# Antibody Fv design against an alphaproteobacterial STAS domain-containing protein

Target sequence: MAEAADSRIVALPAIVDLDALDFVRDGLIEAVELGAVRVDASQVERVSTNALFMLVSAAETAKRNSVGFEISGASAPIKAAIDRLGLAHAFSGLMKG

Starting Fv, with heavy and light chains each numbered sequentially: VH: EVQLVESGGGLVQPGGSLRLSCAASEFTLSSYVMSWVRQAPGKGLEWVSVIKFDSSTDYADSVKGRFTISRDNSKNTLYLQMNSLRAEDTGVYYCARSDDYGFAYWGQGTLVTVSS VL: DIQMTQSPSSLSASVGDRVTITCQASQDISKFLNWYQQKPGKAPKLLIFDASNLHTGVPSRFSASGSGTDFTFTISSLQPEDIATYYCHQDYGQTWTFGQGTRLEIK

In silico complex, binder last:
């Protein structure tokens, strides 16, 4: 996997729900194929359970392909959603800043 | 259709114990965040406890150390073990299911009365 | 923990009136605020989730808005079947809390 210049930032919208899943999924697929991905979660105000599971699945795919994966700038609402659902362990090691 | 049926309520003396059950049907209980919510007669709703996907739990301060939420996935049943009961624990106890938001599904409730 | 203060504690209104109930959080809870209706002898019913979204099957006369600390619930045209107690509920924090309730009566 090429490492330099192949990083992709995927910015999550304020509302990350089922309607946003296609946009988020397509961005993550491209980012994984290009080498490394940073998911910018700084604008998130609400996130669905399915969107959180998709992020975990994307991180697992990146790991299987030896691609860097991190979530940066996670807002208080997305952290609260992760904690509320009991997913803190699944997201440990992925969270930056 | 989703159903939640509470049982195990009754009359108990202060200092006593009770175990409430909530049988779930038409969904797998461990796939949801589940809570107990209570209501004293003529009073408002009080959230009591939650069990989450990873089986971690949280409790209202008023019951912490005395109540334990748990589940048995083979029986698709949620439990609330209530120890060291006090008169102020009297009320109707509901089990409730959280989806992405709020409590969309509630049982009918079971009455707990703590009285001498 | 996060305190929820609901206003008013009770109110009376006539059929057809616009009814407004407010809820204030002791800290920023973003949009993690839900509204319930409870009729006597019944379990609560979810009306509004995530501050402003109508739950399935809830009549359109119910609406809500807000973010942060201040939230508003509105019945645009009160109906006789709306006699109930209404609760706000935050599910943002580590522990969750309800407002004290608003008892709604019809004159």
């Amino acid at each position: 996997m090429a490492e330099a210049a192949d990083s992709r930032i995927v910015a999550l919208p304020a509302i990350v729900d089922l309607d946003a899943l296609d946009f988020v999924r397509d961005g993550l697929i491209e980012a994984v194929e290009l080498g490394a991905v940073r998911v910018d979660a700084s604008q998130v105000e609400r996130v669905s359970t399915n969107a959180l599971f998709m992020l975990v699945s994307a991180a697992e795919t990146a790991k299987r392909n030896s691609v860097g994966f991190e979530i940066s700038g996670a807002s208080a609402p997305i952290k609260a959603a992760i904690d509320r659902l009991g997913l803190a362990h699944a997201f440990s090691g992925l969270m930056k800043g | 259709e989703v159903q939640l049926v509470e049982s195990g309520g009754g009359l108990v003396q202060p200092g006593g114990s009770l175990r409430l059950s909530c049988a779930a049907s038409e969904f797998t209980l461990s796939s949801y965040v589940m809570s107990w919510v209570r209501q004293a007669p003529g009073k408002g709703l009080e959230w009591v406890s939650v069990i989450k996907f990873d089986s971690s739990t949280d409790y209202a301060d008023s019951v912490k150390g005395r109540f334990t939420i748990s589940r048995d996935n083979s029986k698709n049943t949620l439990y609330l073990q209530m120890n060291s009961l006090r008169a102020e624990d009297t009320g109707v106890y509901y089990c409730a299911r959280s989806d992405d938001y709020g409590f969309a599904y509630w049982g009918q409730g079971t009455l707990v009365t703590v009285s001498s | 923990d996060i305190q929820m203060t609901q206003s008013p504690s009770s109110l009376s209104a006539s059929v057809g009136d616009r009814v407004t109930i407010t809820c204030q959080a002791s800290q920023d809870i973003s949009k993690f605020l839900n509204w319930y209706q409870q009729k006597p002898g019944k379990a609560p019913k979810l009306l509004i989730f995530d501050a402003s979204n109508l739950h399935t099957g809830v009549p359109s006369r119910f609406s809500a808005s807000g973010s942060g600390t201040d939230f508003t619930f509105t019945i645009s045209s009160l109906q006789p079947e709306d006699i109930a107690t209404y609760y706000c509920h935050q599910d943002y924090g580590q522990t969750w809390t309800f407002g004290q309730g608003t008892r709604l009566e019809i004159k």

All structures and effects on binding described here are computed, not measured.

## Heavy-chain loops and the light-chain aromatics

The first mutant changes heavy Asp100 to Leu in CDR-H3 and light Phe32 to Pro in CDR-L1. The calculation disfavors it against the starting design, which is the reference until a mutant improves on it. Heavy Asp100 hydrogen-bonds to target Thr49 and packs against target Ser48, while light Phe32 covers target Pro77, Ala81 and Arg84. Leucine has no polar side-chain group and proline no aromatic surface, so either loss could matter, but the mutant cannot be placed reliably.

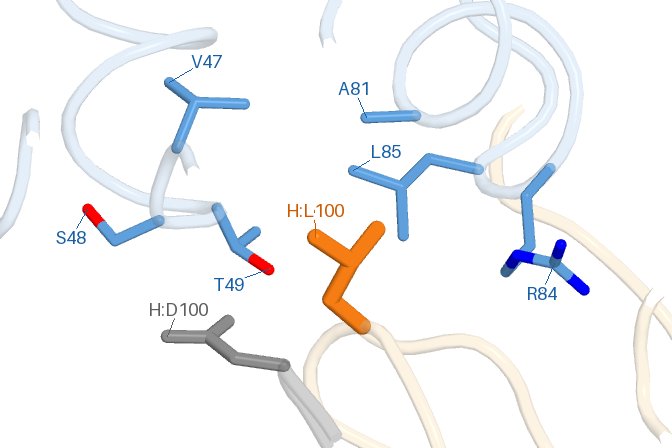
Heavy Asp100 to Leu, with the old side chain in gray, the new one in orange, and target Val47, Ser48, Thr49, Ala81, Arg84 and Leu85 in blue. Dashes in these pictures mark polar contacts in a single prediction; the description keeps to bonds found in a majority of the models.

Heavy Asp100 to Val, with light Tyr92 to Glu in CDR-L3, is strongly disfavored. Valine likewise cannot make the aspartate's side-chain hydrogen bonds, and a charged glutamate seems a poor substitute for a ring lying against target Ala76 and Ala80. The new contacts are too uncertain to confirm either idea.

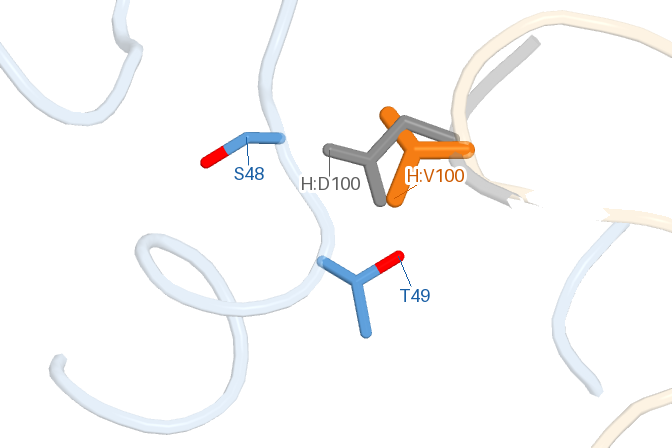
Heavy Asp100 to Val, overlaid on the reference pose beside target Ser48 and Thr49.

The calculation disfavors heavy Asp54 to Gly in CDR-H2 combined with light Gln94 to Gly in CDR-L3. Heavy Asp54 rests against target Gly86, whereas light Gln94 has no consistent partner on the target. Two glycines may loosen the loops, though no dependable complex is available to check this.

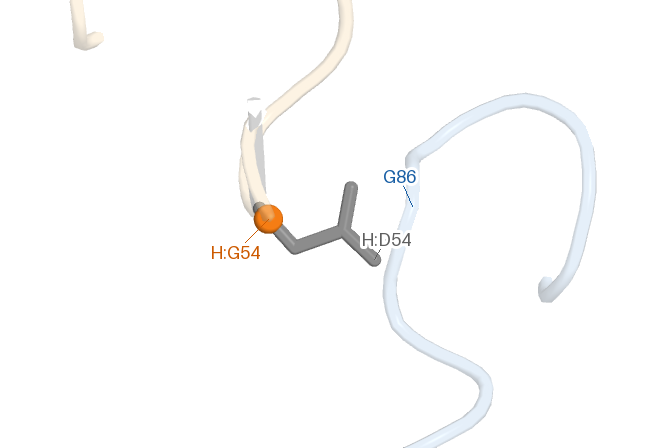
Heavy Asp54 to Gly, overlaid on the reference pose beside target Gly86.

Pairing heavy Asp54 to Asn with light Trp96 to Gln in CDR-L3 is also disfavored. Asparagine keeps the shape of the residue beside target Gly86 without its charge, and glutamine removes a broad ring that packs against target Arg84. The second change is chemically larger, but the binding geometry is unresolved and neither edit is tested alone.

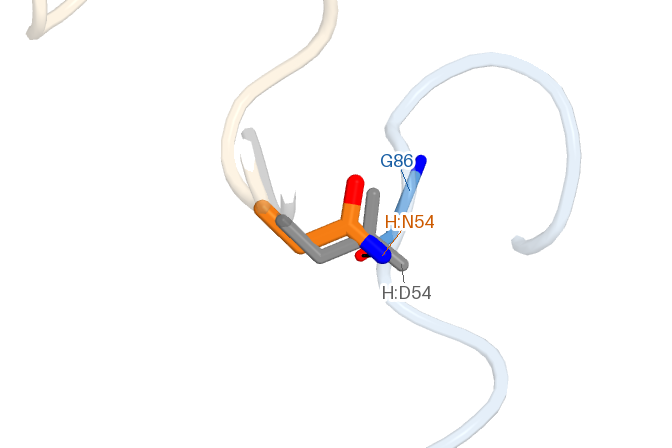
Heavy Asp54 to Asn, next to target Gly86.

Three light-chain edits, Phe32 to Tyr, Asp91 to Asn and Tyr92 to Met, are together disfavored by the calculation. In the reference, light Asp91 in CDR-L3 forms a salt bridge with target Arg84, and the two rings cover the nearby helical surface. A neutral amide cannot keep that bridge, which is one plausible cost, although the mutant's placement is uncertain.

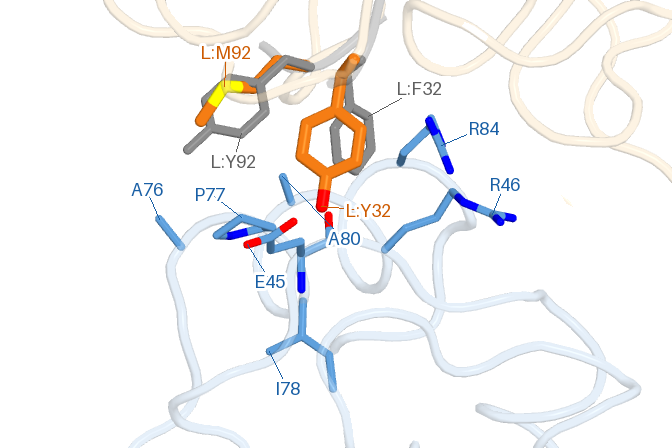
Light Phe32 to Tyr and Tyr92 to Met, overlaid on the reference pose near target Arg46, Ala76, Pro77, Ala80 and Arg84.

## The target's arginines and hydrophobic patch

Heavy Tyr101 to Ile in CDR-H3, with light Ser52 to Asp in CDR-L2, is favored by the calculation, and both edits enter the reference. Neither old residue holds a steady contact with the target. Now heavy Ile101 packs against target Arg84, and light Asp52 forms a salt bridge with target Arg46. Both additions suit arginine, with its hydrocarbon stem and positive tip, so either may contribute.

The surroundings shift too. Heavy Asp54 gains a backbone hydrogen bond with target Gly86, and light Asp50 gains one to target Arg46, while heavy Asp100 lets go of target Ser48 and Thr49. Light Lys31 ends up near the like charge of target Arg46.

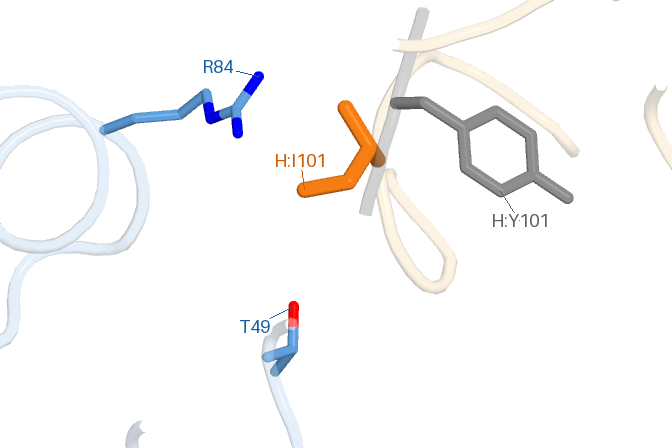
Heavy Tyr101 to Ile, with target Thr49 and Arg84.

The next mutant carries heavy Phe53 to Thr in CDR-H2, light Asn53 to Glu in CDR-L2 and light Asp91 to Ala, and is strongly disfavored. Heavy Phe53 sits against a hydrophobic patch of target Phe53, Leu85 and Leu87, while light Asn53 only grazes target Arg46. No trustworthy pose emerges, but shrinking the group on the patch and losing the light Asp91 bridge to target Arg84 could each be costly.

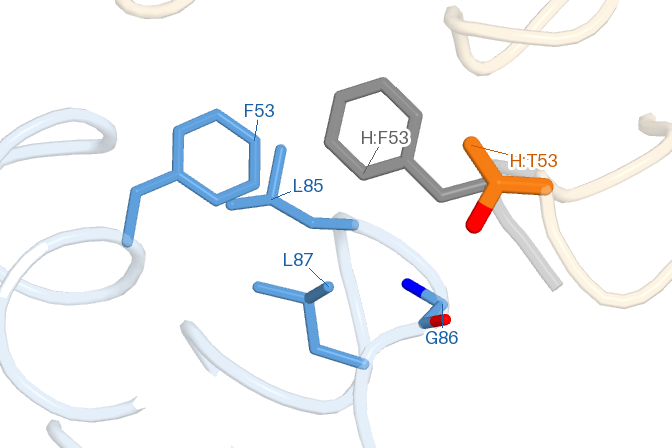
Heavy Phe53 to Thr, overlaid on the reference pose with target Phe53, Leu85, Gly86 and Leu87.

Heavy Phe53 to His with light Phe32 to Thr is strongly disfavored as well. Histidine offers the hydrophobic patch a more polar ring, and threonine is much smaller than the phenylalanine spanning target Pro77, Ala80, Ala81 and Arg84. Lost nonpolar packing is a reasonable inference, though the mutant has no reliable geometry to show it.

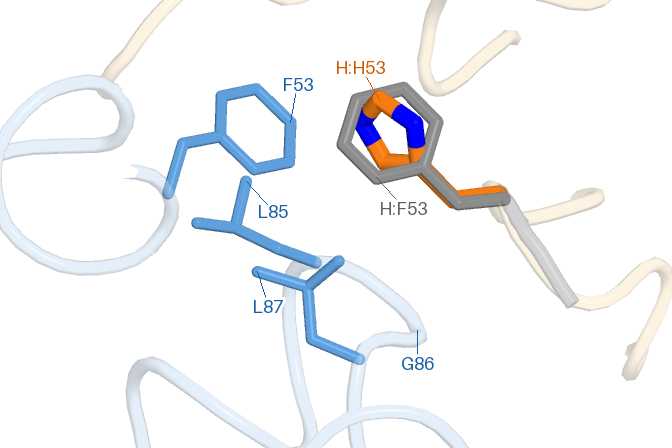
Heavy Phe53 to His, facing target Phe53, Leu85, Gly86 and Leu87.

Heavy Ser56 to Arg in CDR-H2, together with light Ser30 to Leu and Lys31 to Tyr in CDR-L1, is favored, and this mutant becomes the reference. The two serines make only glancing contacts. In their place, heavy Arg56 forms a salt bridge with target Asp83 and hydrogen-bonds to its backbone, and light Leu30 packs against target Pro77, which light Phe32 releases. Light Tyr31 lies against target Arg46, probably exchanging charge repulsion for useful packing. The three contributions cannot be separated here.

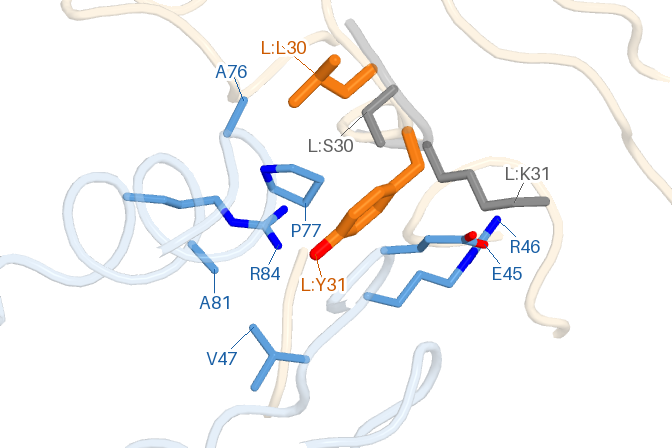
Light Lys31 to Tyr and Ser30 to Leu, with target Glu45, Arg46, Val47, Ala76 and Pro77.

Changing heavy Phe53 to Leu while returning heavy Arg56 to Ser is favored by the calculation, and both edits carry forward. Leucine keeps the packing against target Phe53, Leu85 and Leu87 and the backbone hydrogen bond with target Leu85, so the patch appears not to require a ring. Serine gives up the bonds to target Asp83. These contacts do not explain the improvement.

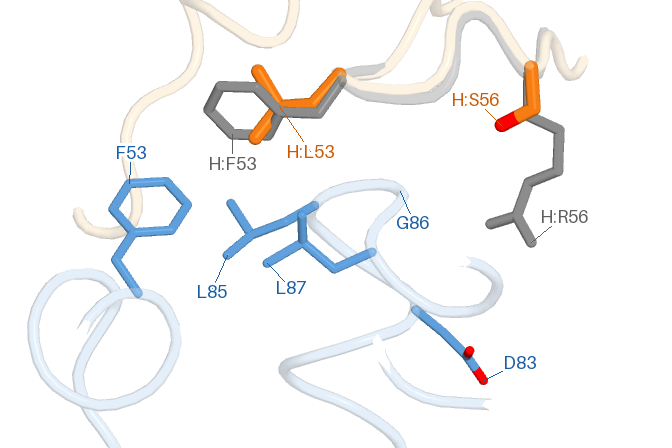
Heavy Phe53 to Leu and Arg56 to Ser, with target Phe53, Asp83, Leu85, Gly86 and Leu87.

## The light chain around target Arg46 and Arg84

Light Tyr31 to Gly with light Asp52 to Ser is disfavored. In the current reference, the tyrosine packs against target Arg46 and hydrogen-bonds to the backbone of target Val47, while the aspartate pairs with the same arginine. Neither replacement keeps a stable contact, and light Asp50 loses its backbone bond to target Arg46. A looser hold on that arginine is the likely cost.

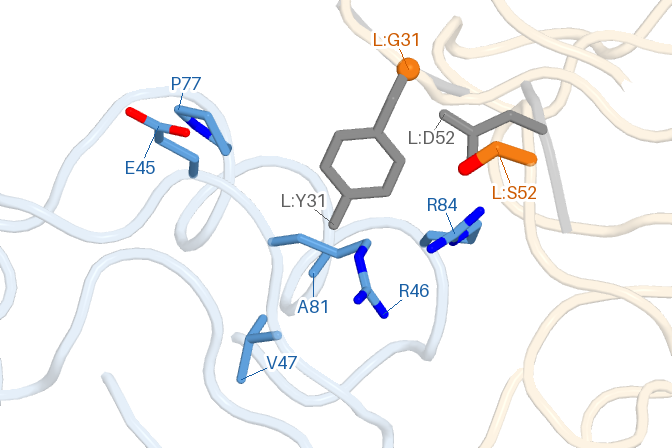
Light Tyr31 to Gly and Asp52 to Ser, near target Glu45, Arg46 and Val47.

With light Leu30 to Ile and Phe32 to Gly, the design is strongly disfavored by the calculation. Isoleucine still reaches target Pro77 but no longer target Ala76. Glycine only brushes target Arg84, where the ring covers target Ala80, Ala81 and Arg84, and the light Asp50 backbone bond to target Arg46 again disappears. Removing the ring looks like the larger loss, though it is not isolated.

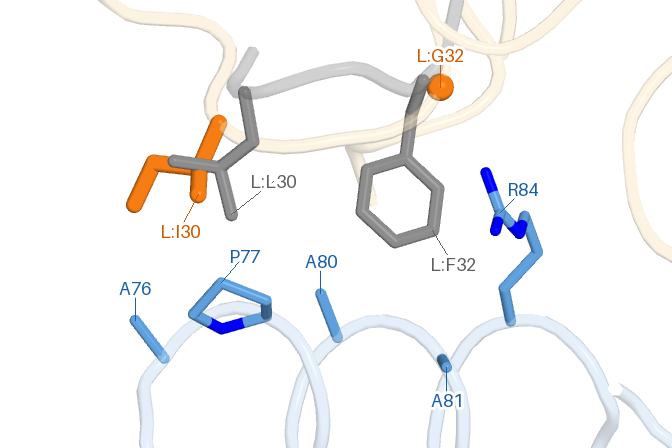
Light Phe32 to Gly and Leu30 to Ile, with target Ala76, Pro77, Ala80, Ala81 and Arg84.

Light Tyr31 to Arg plus light Asp91 to Asn is also strongly disfavored. The new arginine finds no lasting contact and returns positive charge to a position that faces target Arg46. Asparagine hydrogen-bonds to target Arg84 in place of the salt bridge. Light Trp96 also comes off target Arg84, and light Asp50 loses its backbone bond to target Arg46, so both arginines appear less well accommodated.

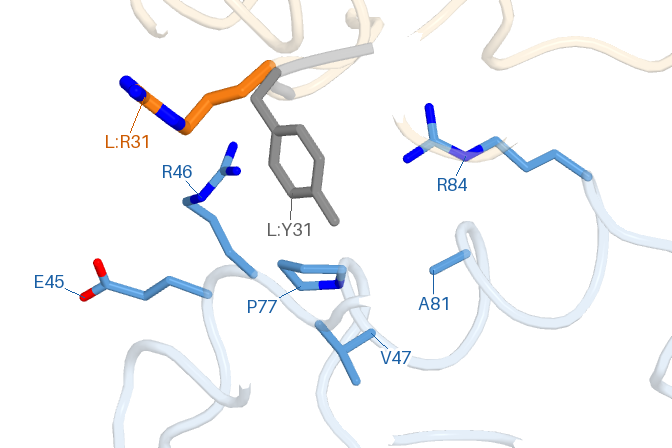
Light Tyr31 to Arg, with target Glu45, Arg46, Val47 and Arg84.

Combining light Phe32 to Leu with light Asp50 to Asn in CDR-L2 gives a mutant that the calculation disfavors. Leucine retains target Ala80 and Arg84 but misses target Ala81. Light Asp50, paired with target Arg46 in the starting design, forms a salt bridge with target Arg84 in this reference. Asparagine reduces that bridge to a hydrogen bond while keeping the backbone bond to target Arg46. Light Tyr31 also loses its bond to target Val47, and these modest losses may add up.

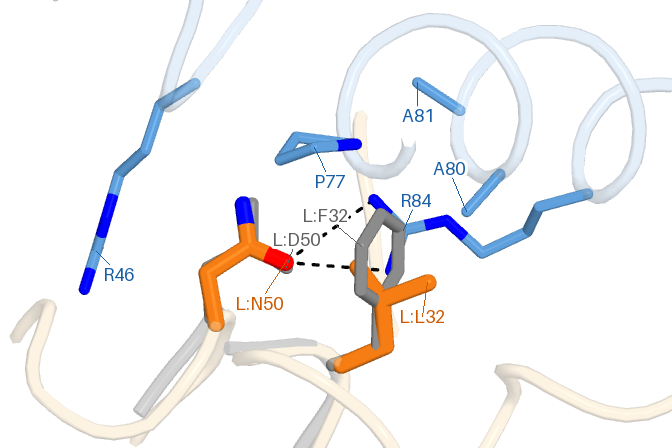
Light Phe32 to Leu and Asp50 to Asn, with target Arg46, Pro77, Ala80, Ala81 and Arg84.

## CDR-H2 and CDR-L1

Heavy Leu53 to Phe, light Leu30 to Ser and light His55 to Gln in CDR-L2 leave the calculated outcome about the same, so the reference stays. Phenylalanine makes the same patch contacts as leucine, serine only skims target Glu45 and Pro77, and light position 55 has no steady contact either way. Heavy Asp54 gains a hydrogen bond to target His89, and light Tyr31 gains packing against target Glu45. These may offset the lost light Leu30 packing, or that packing may matter little.

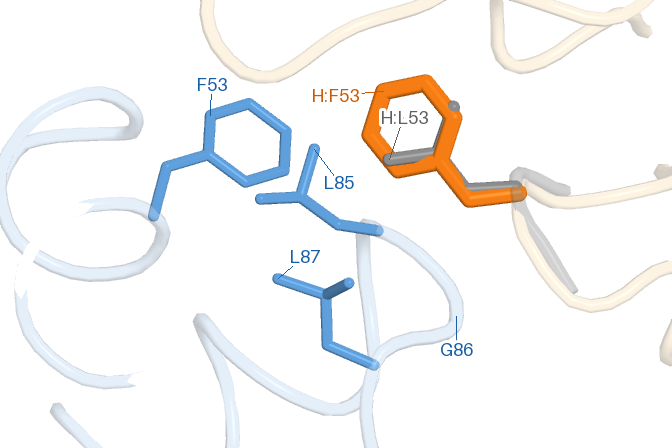
Heavy Leu53 to Phe, against target Phe53, Leu85, Gly86 and Leu87.

A mutant with heavy Leu53 to Phe, heavy Asp54 to Leu and light Leu30 to Ser is neither favored nor disfavored, and is not kept. The phenylalanine holds target Phe53 and Leu85 but not Leu87, and the serine again makes only faint contact. Heavy Leu54 grazes target Gly86 and Ala90 without the backbone hydrogen bond to Gly86, which suggests that this bond is dispensable.

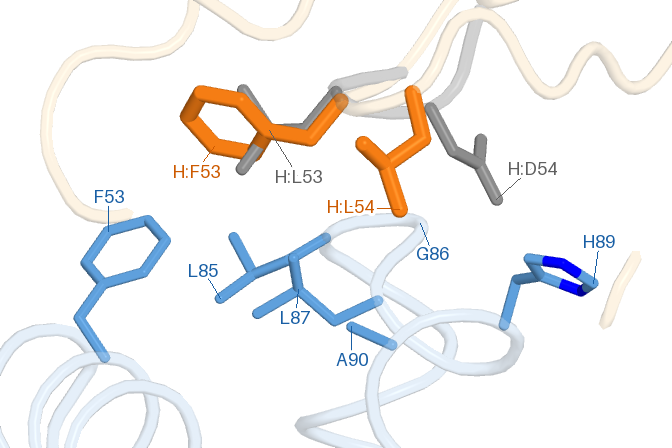
Heavy Leu53 to Phe and Asp54 to Leu, with target Phe53, Leu85, Gly86, Leu87, His89 and Ala90.

Heavy Lys52 to Arg and Leu53 to Ser, both in CDR-H2, with light Tyr31 to Lys are strongly disfavored by the calculation. Heavy Lys52 hydrogen-bonds to the backbone of target Asp83 and lies along target Arg84, Leu85 and Gly86, a fit that bulkier arginine may disturb. Serine offers the hydrophobic patch little, and light Lys31 could restore repulsion with target Arg46. With no credible pose for the mutant, all three remain possible causes.

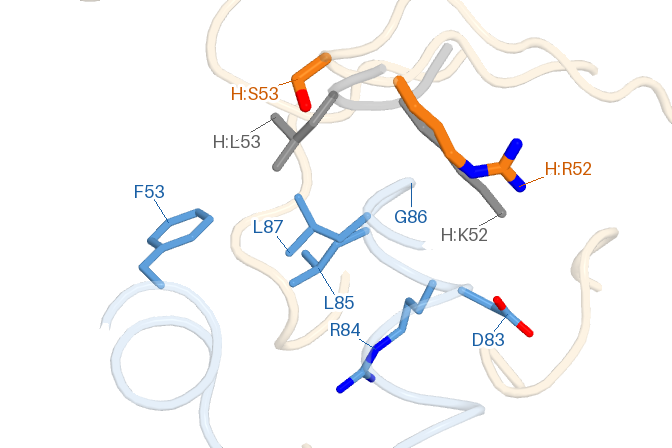
Heavy Lys52 to Arg and Leu53 to Ser, overlaid on the reference pose with target Phe53 and Asp83 through Leu87.

Light Tyr31 to Gln together with light Asp91 to Pro is strongly disfavored. Glutamine keeps none of the tyrosine's contacts, and proline touches target Arg84 but cannot pair with its charge. Light Asp50 trades its backbone bond to target Arg46 for a salt bridge, while light Asp52 loses its own bridge there. Light Phe32 regains target Pro77, but the gains apparently fall well short of the losses.

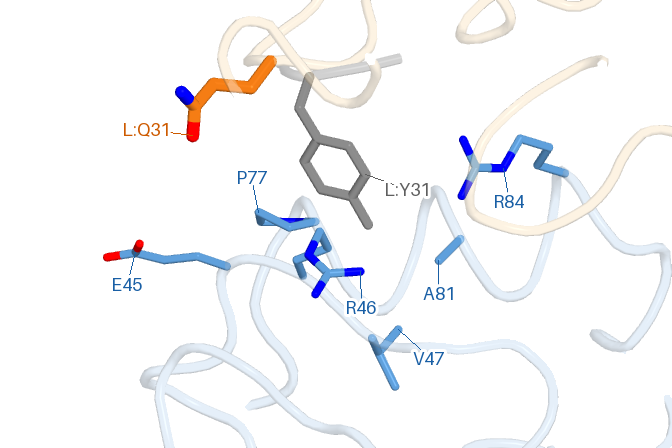
Light Tyr31 to Gln, with target Glu45, Arg46, Val47, Pro77, Ala81 and Arg84.

## The whole interface

The best design carries heavy Phe53 to Leu and Tyr101 to Ile, with light Ser30 to Leu, Lys31 to Tyr and Ser52 to Asp. The calculation strongly favors it over the start, and its interface is predicted with confidence.

Final Fv: VH: EVQLVESGGGLVQPGGSLRLSCAASEFTLSSYVMSWVRQAPGKGLEWVSVIKLDSSTDYADSVKGRFTISRDNSKNTLYLQMNSLRAEDTGVYYCARSDDIGFAYWGQGTLVTVSS VL: DIQMTQSPSSLSASVGDRVTITCQASQDILYFLNWYQQKPGKAPKLLIFDADNLHTGVPSRFSASGSGTDFTFTISSLQPEDIATYYCHQDYGQTWTFGQGTRLEIK

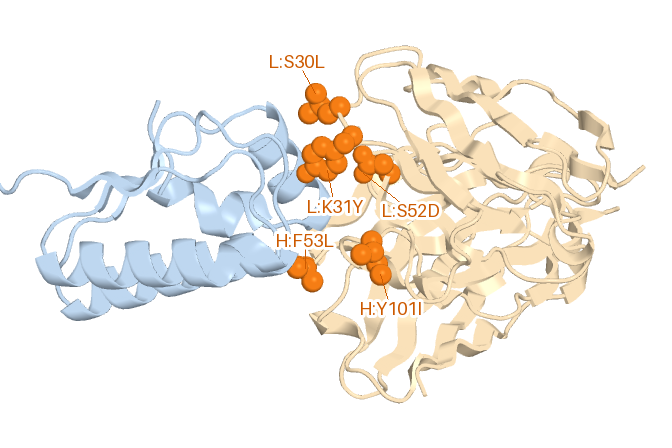
The final complex, with the target in pale blue, the binder in pale orange and the side chains that differ from the start as orange spheres.

The predictions favor a binder that surrounds both target arginines with acidic and aromatic side chains. Target Arg84 takes salt bridges from light Asp50 and Asp91 and packing from light Phe32 and Trp96, with light Phe32 also covering target Ala80 and Ala81. Target Arg46 takes a salt bridge from light Asp52 and packing from light Tyr31. Every mutant that replaces one of these binder residues is disfavored, although each includes other edits, so their individual weights remain inferred.

On the heavy chain, the predictions favor a sizeable hydrophobic residue at position 53 against target Phe53, Leu85 and Leu87, and either leucine or phenylalanine serves. Heavy Lys52 is worth keeping along the adjacent target backbone, on thinner evidence. Heavy position 54 and light position 30 appear more tolerant. The best design does without a salt bridge to target Asp83 or steady contacts from CDR-H3, including heavy Ile101.

The changes to avoid, as far as these combined edits predict, are positive charge at light position 31, loss of the acids at light positions 50, 52 and 91, small side chains at light position 32, and polar ones at heavy position 53.